# Minibinder replacements against an Algibacter adenyltransferase

A phenylalanine on a strand, among leucine and tyrosine side chains, marks this site on nicotinic acid mononucleotide adenyltransferase from Algibacter. The starting design was a three-helix minibinder of 70 residues. All structures and outcomes here were predicted by a model, and real binding may differ.

Target sequence: MKNILIIAIALFTSITFAQKEKSLTLNKETNQIDAIYYHDNGEVSQTGAFTADGKLDGKWVSFDEAGEKTTVAYYKEGKKVGKWIHFIDGKKKVVNYENNVASL

Starting binder: MSYAEIFLFHLRLANGDPKDALKRFRNFLEAEKENGLAESKEEEEQIDAALEATDALLAAIDAEEAEESQ

## A to Y at position 31, E to R at position 42

Once Y31 and R42 were introduced, the design became a far weaker predicted binder and could not be placed reliably. Binder A31, in helix 2, had rested against target F50 and L56, while E42 had no steady partner. Tyrosine may have been too bulky for that space. The starting design remained the current lead.

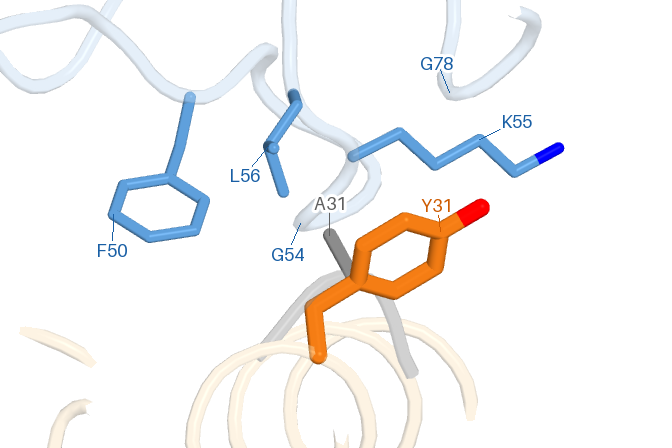
A to Y at position 31 near target F50 and L56, with the old side chain gray, the new one orange and target residues blue. Dashes in these pictures mark polar contacts in a single prediction; a bond that most other predictions lack is treated as absent in the text.

## R to Q at position 24, N to W at position 27

Q24 and W27 made predicted binding weaker and were dropped. In helix 2, R24 and N27 had hydrogen-bonded to the backbone of target A52 and D53, respectively. Shorter glutamine and bulky tryptophan may have disrupted those bonds, although the new pose was uncertain.

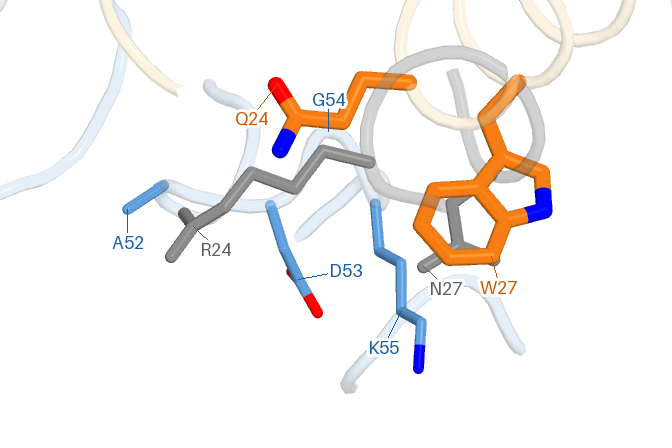
R to Q at position 24 and N to W at position 27, beside target A52 through K55.

## E to K at position 32, Q to M at position 46

After K32 and M46 went in, the design was expected to bind about as before, so neither was kept. Binder E32 had formed a salt bridge with target K22 and a hydrogen bond with Y37. In a shifted pose, lysine found target E21 and F50 instead, perhaps compensating. In helix 3, methionine lost target A18 and only grazed Q19.

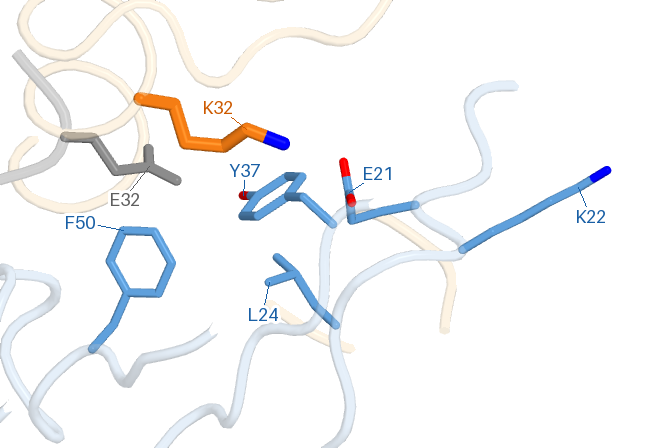
E to K at position 32, near target E21, K22, Y37 and F50.

## H to F at position 10, E to L at position 32

Once F10 and L32 were introduced, the design became a far tighter predicted binder and the current lead. In helix 1, histidine had only brushed target I33, whereas phenylalanine packed against I33, A52 and G54. Leucine traded target K22 and Y37 for F50, and the pose shifted, bringing binder A4 and F7 onto the target's helix. The more hydrophobic ring plausibly suited its nonpolar patch, but this round isolated neither replacement.

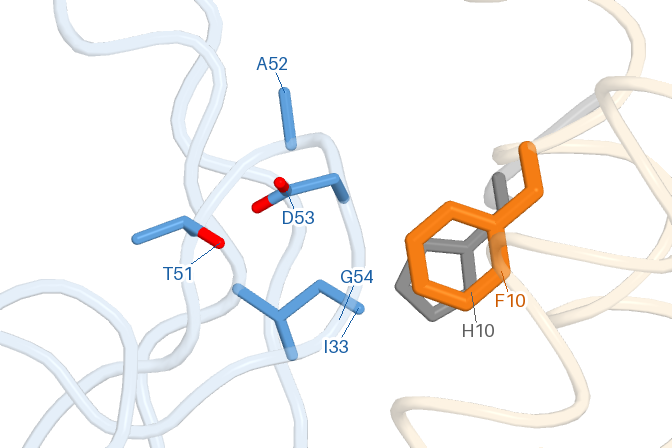
H to F at position 10, near target I33, A52 and G54.

## F to A at position 10, L to S at position 37

A10 and S37 made predicted binding far weaker, left the pose unresolved and were discarded. Binder F10 had covered target I33, A52 and G54, and loop residue L37 had lain against target Y37, F50 and W60. Shrinking both probably stripped hydrophobic packing from two patches at once.

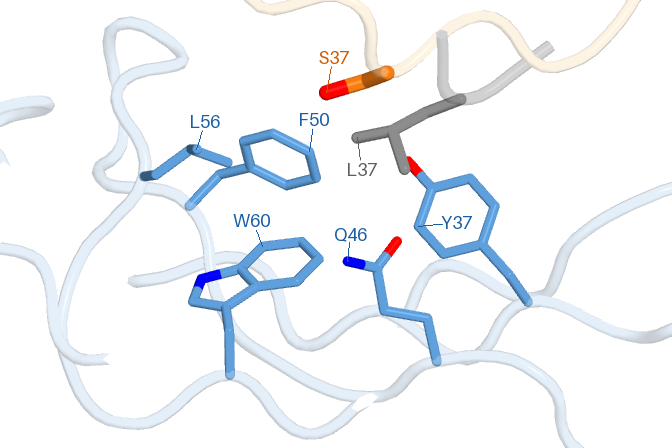
L to S at position 37, near target Y37, F50 and W60.

## L to E at position 32, L to S at position 57

After E32 and S57 went in, the design was expected to bind tighter and became the current lead. Glutamate regained its bonds to target K22 and Y37. In helix 3, serine gave up leucine's packing against target I4, I7 and A8. The polar bonds may have outweighed that loss, but the pose also moved, leaving the cause open.

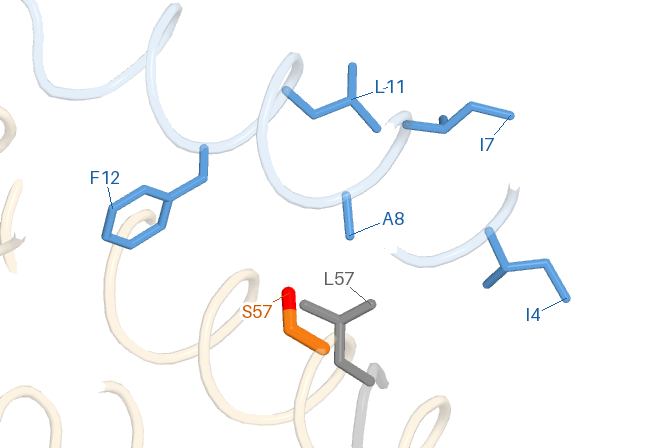
L to S at position 57, near target I4, I7 and A8.

## Y to I at position 3

I3 made predicted binding essentially no different and was not kept. Tyrosine, in helix 1, had contacted target K20 and hydrogen-bonded to K22, while isoleucine met target L11 instead. New nonpolar contact may have balanced the lost bond.

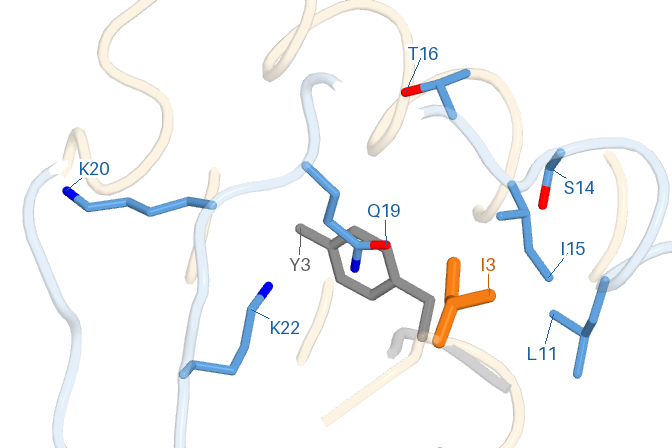
Y to I at position 3, near target L11, K20 and K22.

## F to I at position 9

After this single replacement, the design was predicted to bind tighter and became the current lead. Phenylalanine, in helix 1, had touched target T25, L26 and I33. Isoleucine kept I33 and reached L24, suggesting that a compact, branched side chain fitted better between these aliphatic strand residues.

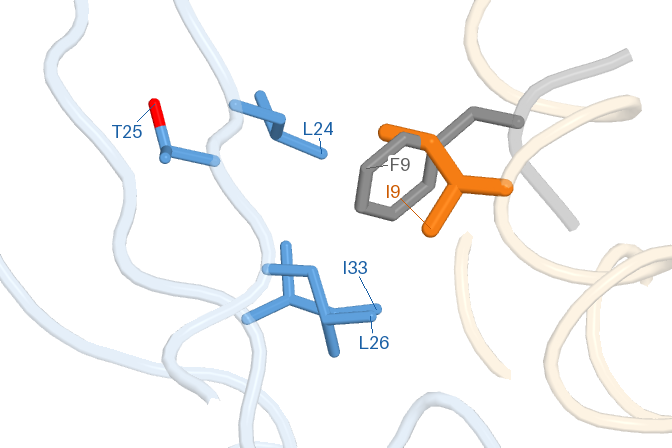
F to I at position 9, near target L24, L26 and I33.

## I to Y at position 9, N to S at position 35

Once Y9 and S35 were introduced, the design became a weaker predicted binder and was set aside. Like the earlier phenylalanine, tyrosine met target L26 rather than L24. In helix 2, the shorter serine kept a backbone hydrogen bond to target Q46 but lost asparagine's side-chain bonds to target Q46 and Y75 and its contact with L56. Either replacement could have been responsible.

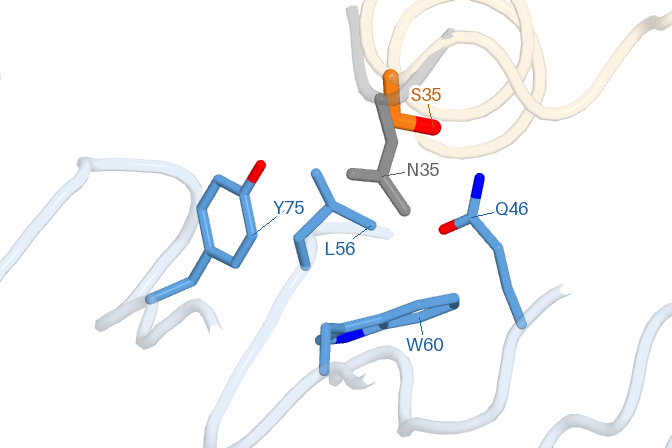
N to S at position 35, near target Q46, L56 and Y75.

## Y to F at position 3, E to Q at position 32

F3 and Q32 made little difference to predicted binding, and the current lead stood. Phenylalanine kept target Q19 but lost K22. Glutamine preserved the hydrogen bond to target Y37 without the salt bridge to K22, suggesting that the charge was dispensable here.

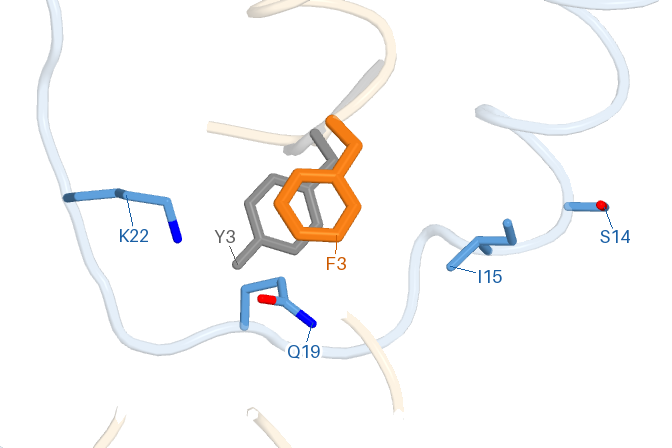
Y to F at position 3, near target Q19 and K22.

## A to F at position 38, S to L at position 57

After F38 and L57 went in, the design was expected to bind tighter, and both were carried forward. Serine had only skimmed the target's helix, whereas leucine settled against its I4, I7, A8 and L11. In the binder's loop, alanine had lacked a steady partner and phenylalanine scarcely reached target K20. Burial of leucine seemed the likelier explanation, although it was not tested alone.

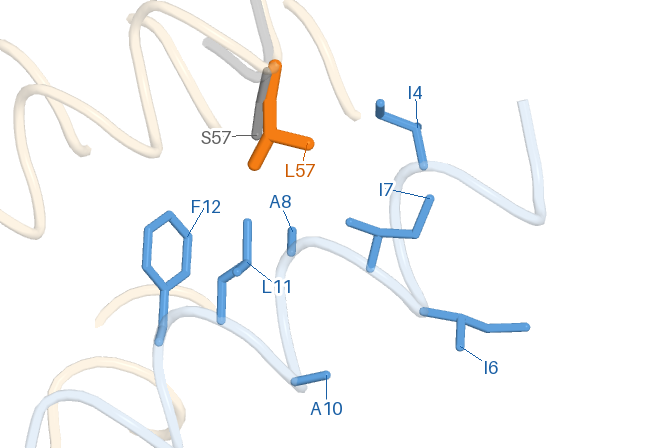
S to L at position 57, near target I4, I7, A8 and L11.

## L to M at position 11, R to Q at position 12

Once M11 and Q12 entered helix 1, predicted binding became neither tighter nor weaker, and both were dropped. Methionine met target L5 just as leucine had. Glutamine removed a positive charge near target K28, so that repulsion may have mattered little.

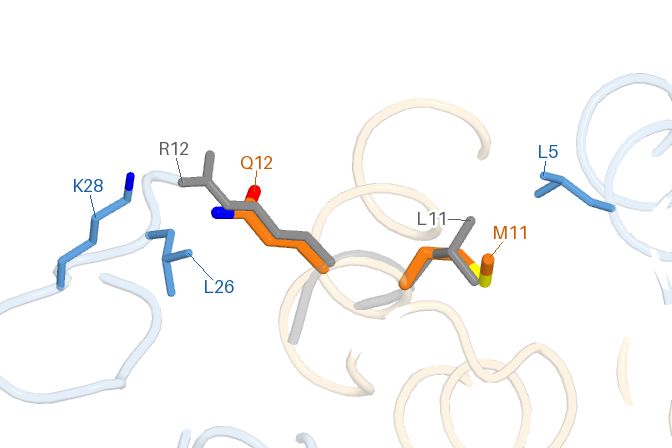
L to M at position 11 and R to Q at position 12, near target L5, L26 and K28.

## S to D at position 2, Q to E at position 46

D2 and E46 left predicted binding about the same and were not adopted. Loop position 2 stayed peripheral. Glutamate kept glutamine's contacts with target I15 and A18 and added hydrogen bonds to the backbone of F17, A18 and Q19. The contacts did not explain the lack of gain.

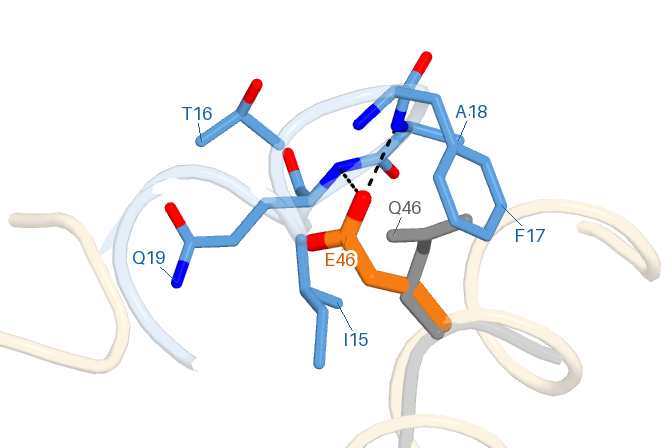
Q to E at position 46, beside target I15 through Q19.

## F to Q at position 10, F to L at position 28

After Q10 and L28 went in, the design was expected to bind more loosely, so both phenylalanines stayed. Glutamine hardly reached target I33 and G54, which the ring had covered. Leucine, in helix 2, retained contact with target L24 and F50 and the backbone bond to G54. This pointed toward position 10, without excluding a cost at 28.

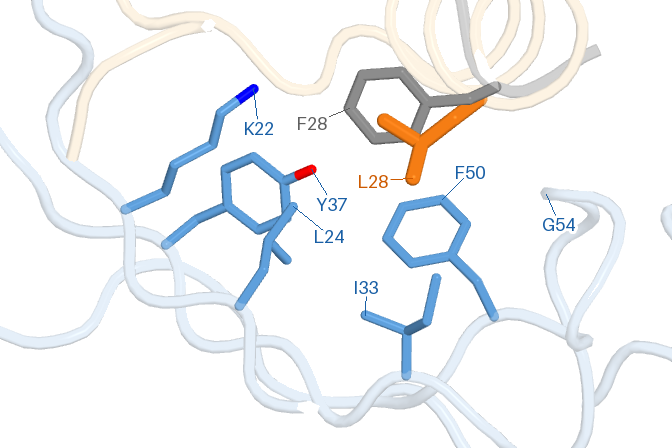
F to L at position 28, near target L24, F50 and G54.

## S to N at position 2, E to L at position 64

Once N2 and L64 were introduced, the design was neither a tighter nor a weaker predicted binder, and the current lead stood. Asparagine, like serine, made only glancing contact around target Q19. Position 64, late in helix 3, exchanged target M1 for I4, perhaps an even trade at the interface's edge.

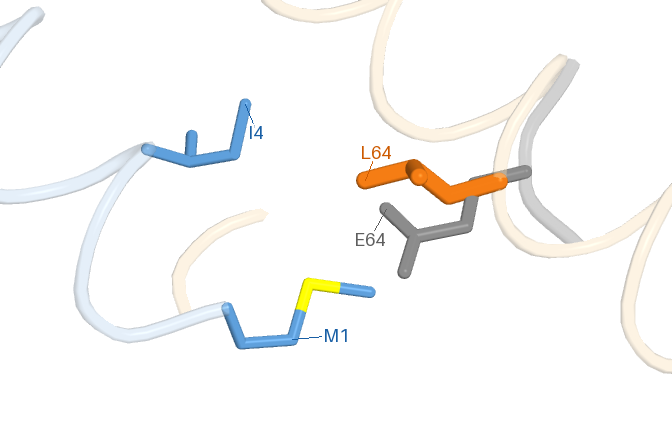
E to L at position 64, near target M1 and I4.

## A to L at position 60, I to V at position 61

L60 and V61 made no clear difference to predicted binding and were not retained. In helix 3, leucine leaned on target I4 more than alanine had, and valine kept isoleucine's contact with it. That residue may already have been adequately covered.

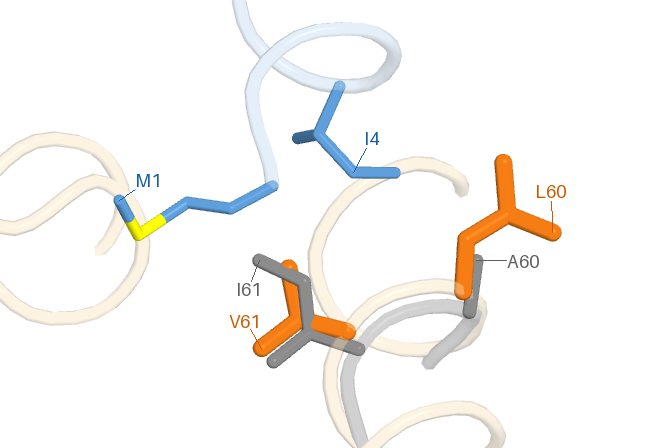
A to L at position 60 and I to V at position 61, near target M1 and I4.

## The design with I9, F10 and F38

The best design came from the eleventh round and was predicted to bind far more tightly than the start. It carried F to I at position 9, H to F at position 10 and A to F at position 38, with E32 and L57 restored.

Final binder: MSYAEIFLIFLRLANGDPKDALKRFRNFLEAEKENGLFESKEEEEQIDAALEATDALLAAIDAEEAEESQ

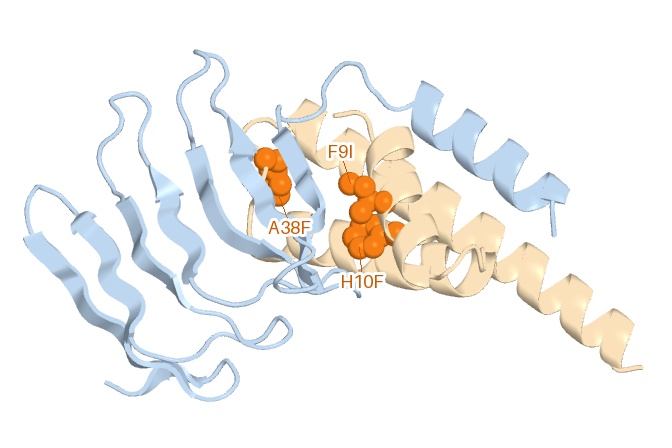
The final complex, with the target pale blue, the binder pale orange and side chains that differ from the start as orange spheres.

## What this target wants from a binder

The predictions favored hydrophobic coverage of both the target's strands and its helix. On the binder, that meant a branched aliphatic residue at 9 against target L24 and I33, phenylalanine at 10 over target I33 and G54, and leucine at 57 along the target's helix. Paired replacements also supported keeping binder F28 and a small residue at 31 near target F50 and L56, binder L37 against target Y37 and W60, and the binder's hydrogen-bonding R24, N27 and N35.

Binder positions 2, 3, 11, 12, 32, 46, 60, 61 and 64 appeared tolerant of the residues tried. The predictions disfavored aromatic rings at 9 and, with less certain attribution, small or polar residues at 10 and 37, bulky rings at 27 and 31, and shorter side chains at 24 and 35.